Designing a minibinder against holo-[acyl-carrier-protein] synthase

The target is holo-[acyl-carrier-protein] synthase from the Terrabacteria group, the enzyme that attaches a phosphopantetheine arm to acyl carrier protein. The site is mostly a face of β-strands, bordered by loops and a few helical residues.

Target sequence: MQQVGIDIEEISRFENKTIENDSHFLNKIYTENELDYCFSNAQPARHLAARFCAKEAVVKALSNILNKNLSYSQIEILRRENGSPYVNLIGCEENIAIALSLSHDKDKAIAFVIANKL

The binder has 71 residues, forming three helices and an acidic tail.

Starting sequence: SEAELAEIRKILDGGEALIKKNFPDPKAQARILKNLELWSAVALSNDVEKMRAYAESGEDSDENEEEDDDQ

Co-folded model of the target and the binder:
Amino acid sequence: MQQVGIDIEEISRFENKTIENDSHFLNKIYTENELDYCFSNAQPARHLAARFCAKEAVVKALSNILNKNLSYSQIEILRRENGSPYVNLIGCEENIAIALSLSHDKDKAIAFVIANKL
Amino acid sequence: SEAELAEIRKILDGGEALIKKNFPDPKAQARILKNLELWSAVALSNDVEKMRAYAESGEDSDENEEEDDDQ
Repeated sequence: MQQVGIDIEEISRFENKTIENDSHFLNKIYTENELDYCFSNAQPARHLAARFCAKEAVVKALSNILNKNLSYSQIEILRRENGSPYVNLIGCEENIAIALSLSHDKDKAIAFVIANKL
Repeated sequence: SEAELAEIRKILDGGEALIKKNFPDPKAQARILKNLELWSAVALSNDVEKMRAYAESGEDSDENEEEDDDQ
């Protein structure tokens, strides 16, 4: 059974976030691996927005597959060696295949998700 | 099922409208609409192997392009 999700997020929502000043907000949404990657870049906001966007799209796609929503920190957005994004579901025992596409312009990020329970 | 396909189609139609509204730059809009078209074809195929190949390609994800932001 295949499910889909789309989400769009403003990059500006994540401008000027720092680990030092915004740890409560960031740790509710992102894993340590995600924060390490995002803040390794000169402009973390685009990367933070893209991952938040991806998490929202995943939540939407999984809404009919799972009986309860995962927290944002359980939906980990990682990169393959070729740089393509993939989704790691932490603490989920269901066998779910997920495809994720991320796009952006200077202002917004958009995520496209396909989820299939195997 | 026909009901699931109809629901996916509604989400696709909404996605096109959202992209046109939210990405007014013509080049970005065209690129993102093309990505929606590719994603749509895979979603409607209901084929896990097509889904995995799409995910692994990275062709339509901007994530691969962000390493030069320091400039």

Every structure and outcome here is computed rather than measured, so treat each effect on binding as a plausible guess. Each mutant is made from the running best and compared with it. Residues belong to the binder unless marked as the target's.

1. D62Y and D70G change the tail, where D62 makes a backbone-to-backbone hydrogen bond with target L102 and D70 has no lasting contact. Predicted affinity after these mutations is about unchanged. Y62 rests against target L102 and H104, but the hydrogen bond and some packing by N64 and E66 disappear, so gains may offset losses. The start remains the running best.

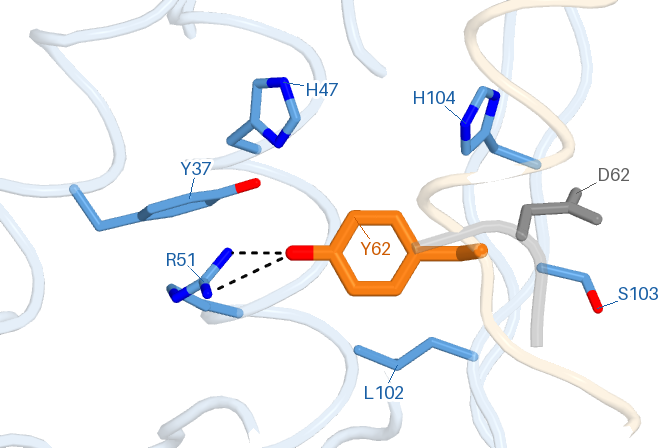
D62Y near target L102, S103 and H104, with the old side chain gray, the new one orange and target residues blue. Each close-up shows one of several predicted models, with close polar atoms joined by dashes; the description keeps to bonds found in a majority of the models.

2. D47L and S61R alter loop residues: D47 grazes target Q2, and S61 brushes target P85 and L100 through L102. In the model, the pair seems to hurt binding severely, and it is dropped. The binder can no longer be placed reliably, so there are no contacts to explain the loss or to single out either mutation.

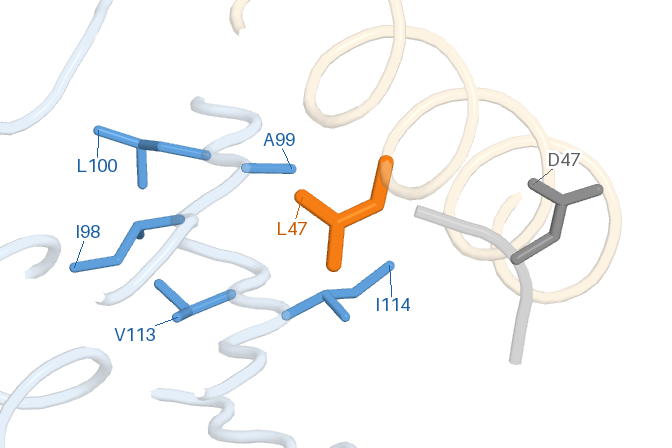
D47L laid onto the earlier design's pose, with target I98, A99 and I114.

3. N46H and E63N also fall in loops. N46 has a backbone hydrogen bond with target Q2, while E63 forms a salt bridge with target R51 and lies against target R79. If we introduce both, we expect steady binding. H46 touches and hydrogen-bonds to target Q2, and A43 gains a backbone bond there, perhaps compensating for the salt bridge that neutral N63 cannot make. Neither is kept.

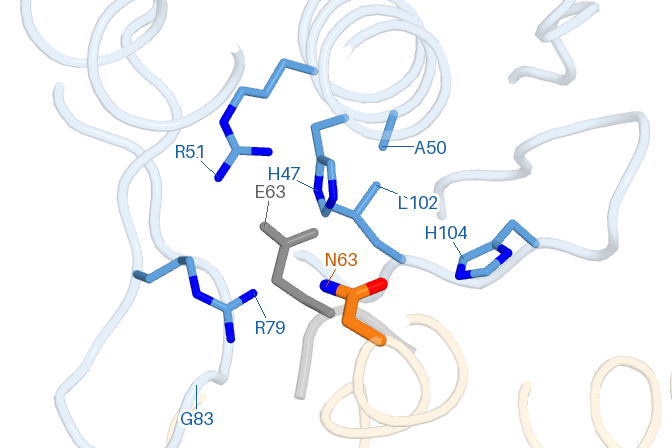
E63N among target H47, R51 and R79.

4. E7S in helix 1 and D25R in the following loop replace acidic residues with no persistent target partner. Predicted affinity after the pair improves, and this mutant becomes the running best. R25 lies against target D105 and forms a salt bridge with it, and A28 now touches that aspartate too. S7 makes no regular contact here, so charge pairing is the likelier reason, though the mutations are not tested separately.

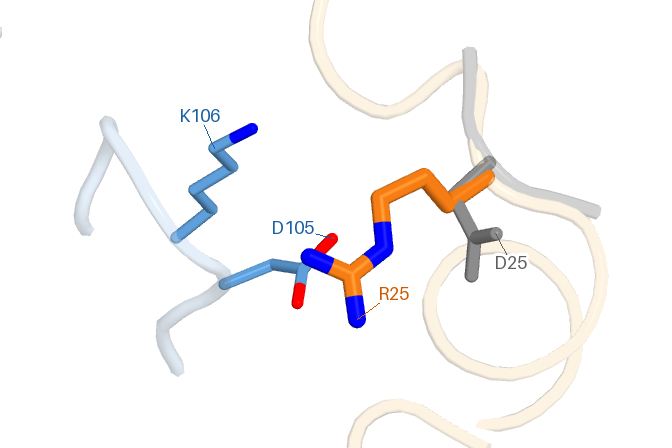
D25R beside target D105 and K106.

5. I19Q changes a helix 1 residue that sits against target I110 and F112. The prediction is that it hurts binding badly, so I19 stays. Q19 holds neither contact, and I11 and W39 both lose target I6. A polar amide is probably a poor partner for this hydrophobic patch, since burying it costs hydrogen bonds to water.

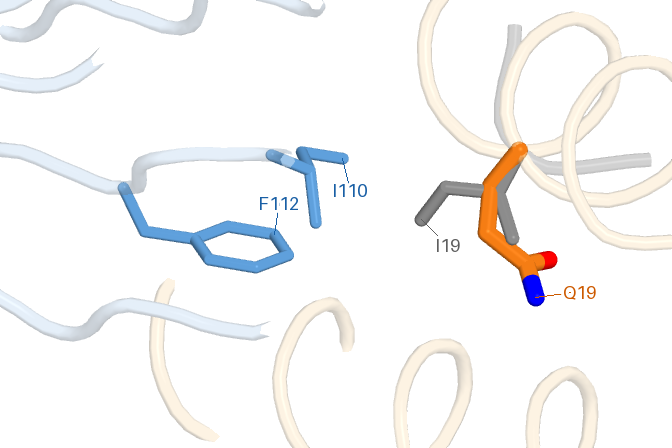
I19Q with target I110 and F112.

6. D47S shortens a loop residue that, in the running best, has a backbone hydrogen bond with target Q2. If we introduce it, we see much the same computed binding. S47 preserves the bond, while packing elsewhere shifts in both directions. A main-chain interaction plausibly has little need of the aspartate's charge. The running best stands.

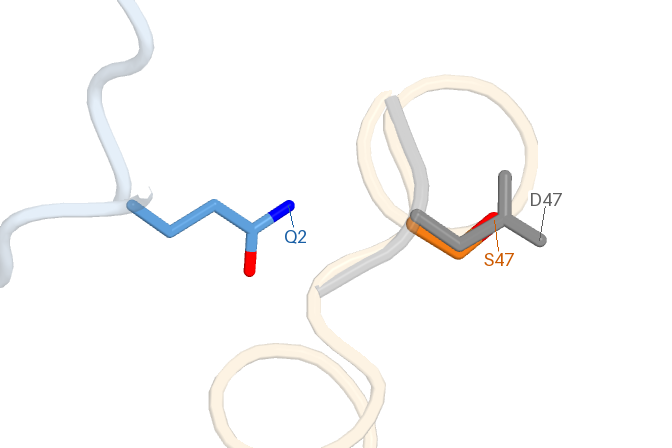
D47S next to target Q2.

7. I32Y and E65V come together. I32, in helix 2, contacts target S103 and I110, while E65, in the tail, skims target R46 and H104. Predicted affinity after these mutations is reduced, and both are set aside. Y32 hydrogen-bonds to the backbone of target H104 and D105, but R31 loses its bond to target H104, and N35 its bond to target S103. The larger ring may displace its neighbors, although E65V could contribute.

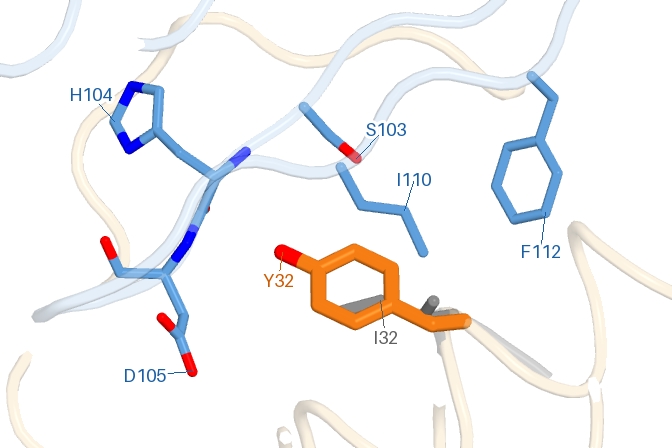
I32Y with target S103, H104, D105 and I110.

8. M51L changes a helix 3 residue nestled against target A97, I114 and N116, and E65K reverses a charge at the fringe of target R46 and H104. The pair seems not to matter for modelled binding, and is not kept. L51 touches target A97, A99 and I114, and K65 remains peripheral. Leucine apparently supplies enough hydrophobic surface to stand in for methionine.

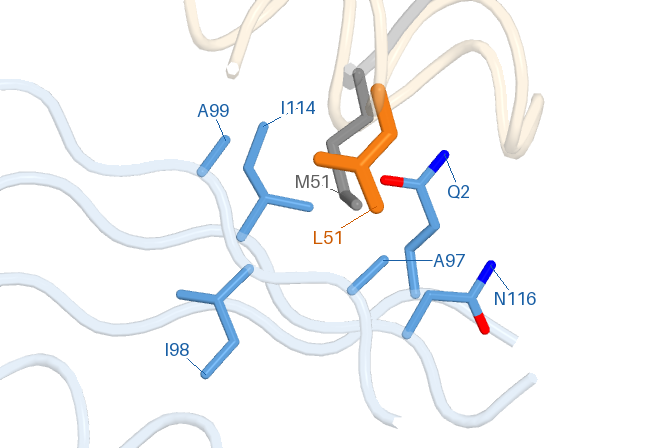
M51L among target A97, A99, I114 and N116.

9. A43N enlarges a helix 2 residue whose methyl group meets target I114. If we introduce it, we expect looser binding, so A43 stays. N43 only grazes target Q2 and I114, while V48 loses target N116 and Y54 loses target A99. A larger, polar group probably fits poorly where the helix approaches the sheet.

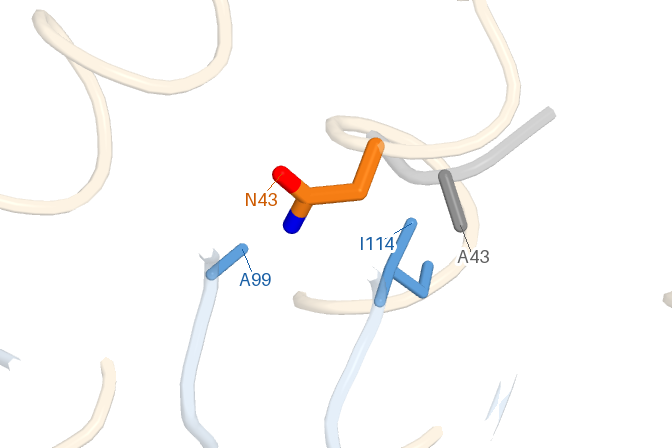
A43N near target A99 and I114, with the old binder laid onto the new pose.

10. N46L and E67P affect loosely engaged loop positions: N46 now only brushes target M1 and Q2, and E67 has no consistent partner. Predicted affinity after the pair improves, giving a new running best. P67 rests on target K106. L46 hardly reaches target Q2, but E4 and A43 gain hydrogen bonds to that residue. Proline may restrain the tail, or leucine may reseat its loop; we cannot divide the credit.

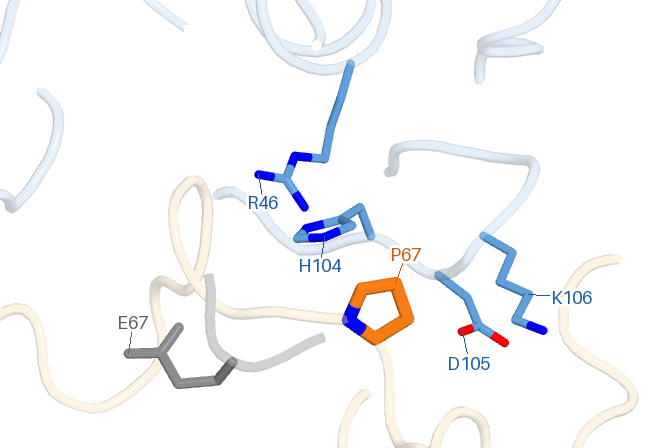
E67P near target H104, D105 and K106, with the old binder laid onto the new pose.

11. A3E adds a charge near the beginning of helix 1, where A3 makes no lasting target contact. It seems to make no real difference to predicted binding. E3 is equally unengaged, presumably because it faces solvent, and the mutation is not carried forward.

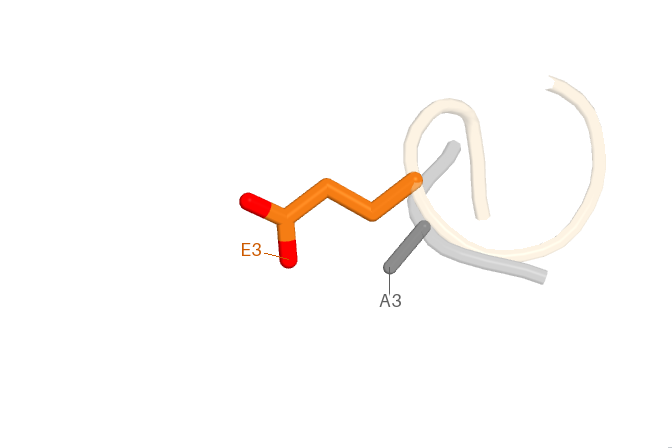
A3E, with no target residue close enough to draw.

12. A43E and V48R add charges to helices 2 and 3. A43 touches target I114 and has a backbone bond with target Q2, while V48 lies against target N116 and L118. If we introduce both, we expect far looser binding, and neither is kept. E43 still touches target I114 but loses the bond, and R48 finds no stable partner. Both put charge where small nonpolar groups meet the target, so either could be responsible.

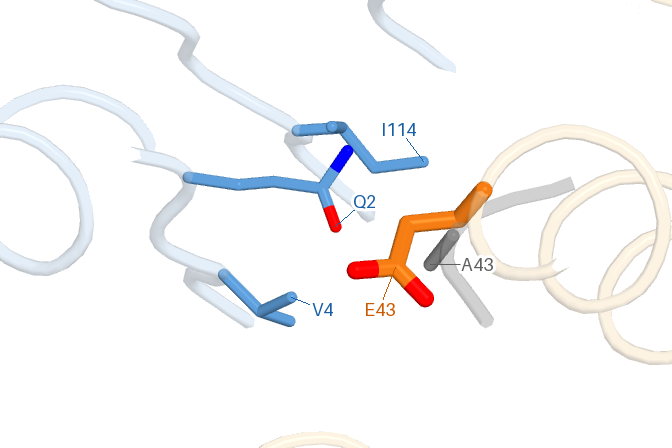
A43E with target Q2, V4 and I114.

13. W39I and Y54S remove aromatic rings. W39, in helix 2, spans target V4, I6, F112, V113 and I114, whereas Y54, in helix 3, just skims target S101. Predicted affinity after the pair is greatly reduced, so the running best stands. I39 reaches only target F112 and I114, and S54 is out of regular contact. Poorer coverage of the hydrophobic strands is the likely cause, though Y54S may share the blame.

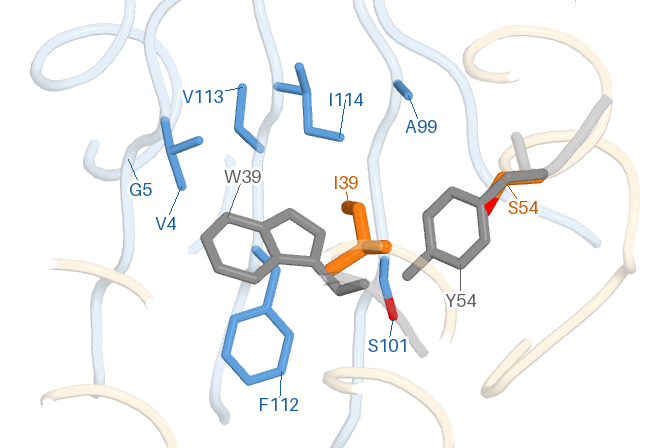
W39I and Y54S with target V4, S101, F112 and I114.

14. L36G removes a helix 2 side chain that contacts target F112. E63D shortens a tail residue that touches and hydrogen-bonds to target H47 and forms a salt bridge with target R51. In the model, the pair seems to hurt binding severely, and it is dropped. No dependable bound arrangement emerges, so contacts cannot explain the result. Glycine is the stronger suspect, since it removes packing and destabilizes helices, and mutant 3 tolerates a change at position 63.

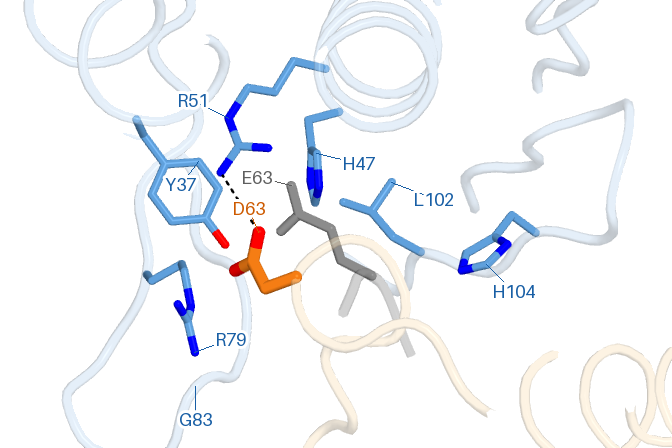
E63D among target H47, R51 and R79.

15. W39F replaces the tryptophan lying across target V4, I6, F112, V113 and I114. If we introduce it, we expect tighter binding, and it joins the running best. F39 keeps these contacts except target I6, and L18 now meets target I8. A smaller aromatic ring may cover the patch while letting the helices settle more comfortably.

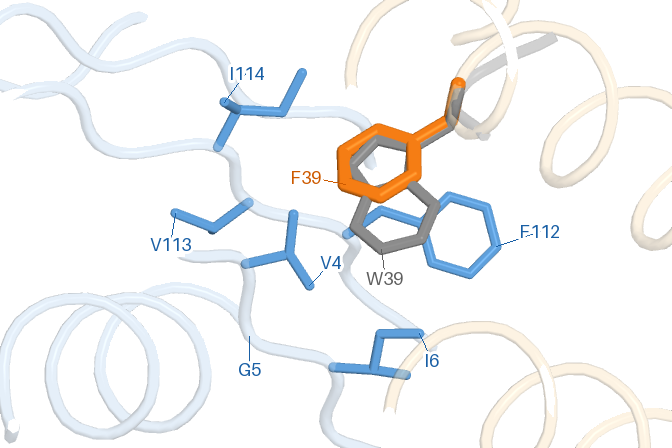
W39F with target V4, I6, F112, V113 and I114.

16. F39W restores tryptophan where F39 contacts target V4, F112, V113 and I114, and D62V replaces a tail residue that now has a backbone bond with target H104. Predicted affinity after the pair is reduced, and neither is kept. W39 regains target I6. V62 bonds to the backbone of target L102 and touches target S103 and H104, while D60 loses its bond to target S101. The result fits the preference for phenylalanine in mutant 15, though D62V may contribute.

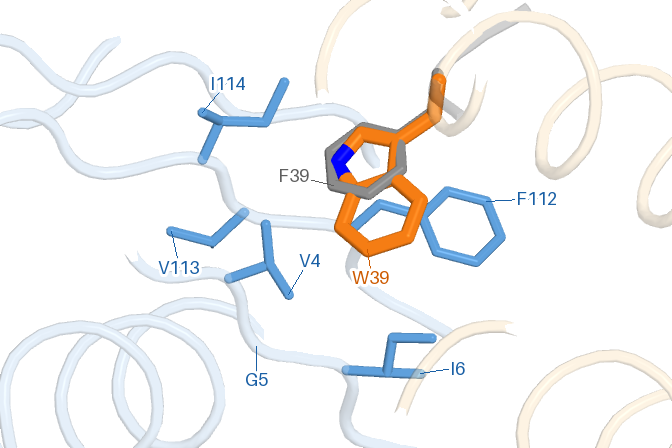
F39W with target V4, I6, F112, V113 and I114.

17. E56A trims a helix 3 residue that has a backbone hydrogen bond with target N82. It seems not to matter for predicted binding, and is not adopted. A56 retains the bond, suggesting that the side chain is dispensable, although E63 loses a salt bridge with target R79.

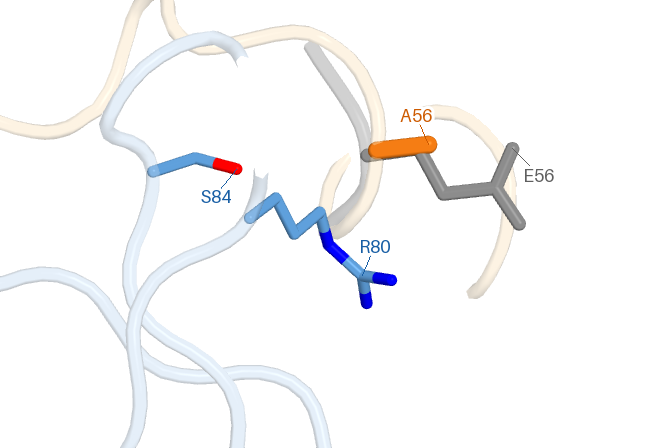
E56A near target R80 and S84.

The overall best is mutant 15, carrying E7S, D25R, W39F, N46L and E67P. It is predicted to bind far better than the start, with a confidently modelled interface.

Final sequence: SEAELASIRKILDGGEALIKKNFPRPKAQARILKNLELFSAVALSLDVEKMRAYAESGEDSDENEEPDDDQ

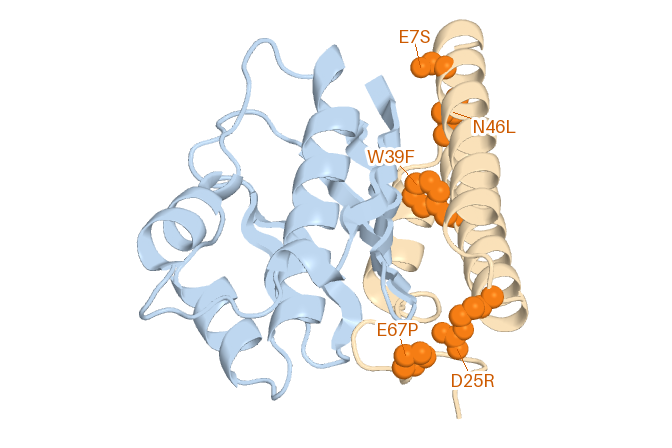
The whole final complex, with the target pale blue, the binder pale orange and side chains that differ from the start as orange spheres.

The predictions favor a binder that covers the hydrophobic strand face around target V4, I110, F112 and I114. The clearest preferences, each from a lone mutation, are hydrophobic isoleucine over glutamine at binder position 19, compact aromatic phenylalanine over tryptophan at 39, and small alanine over asparagine at 43. Paired mutations suggest keeping aliphatic side chains at 32, 36 and 48, while 51 accepts methionine or leucine.

At the rim, the favored design sets R25 against target D105 and P67 against target K106, though each arrives with a companion mutation. It also keeps hydrogen bonds from R31 to target H104 and from N35 to target S103. Binder positions 3, 47 and 56 tolerate glutamate, serine and alanine, respectively. The predictions argue against putting polar or charged groups on the hydrophobic face and, less certainly, against a bulky ring at 32, glycine at 36 or a nonaromatic residue at 39. They also strongly disfavor combining D47L with S61R.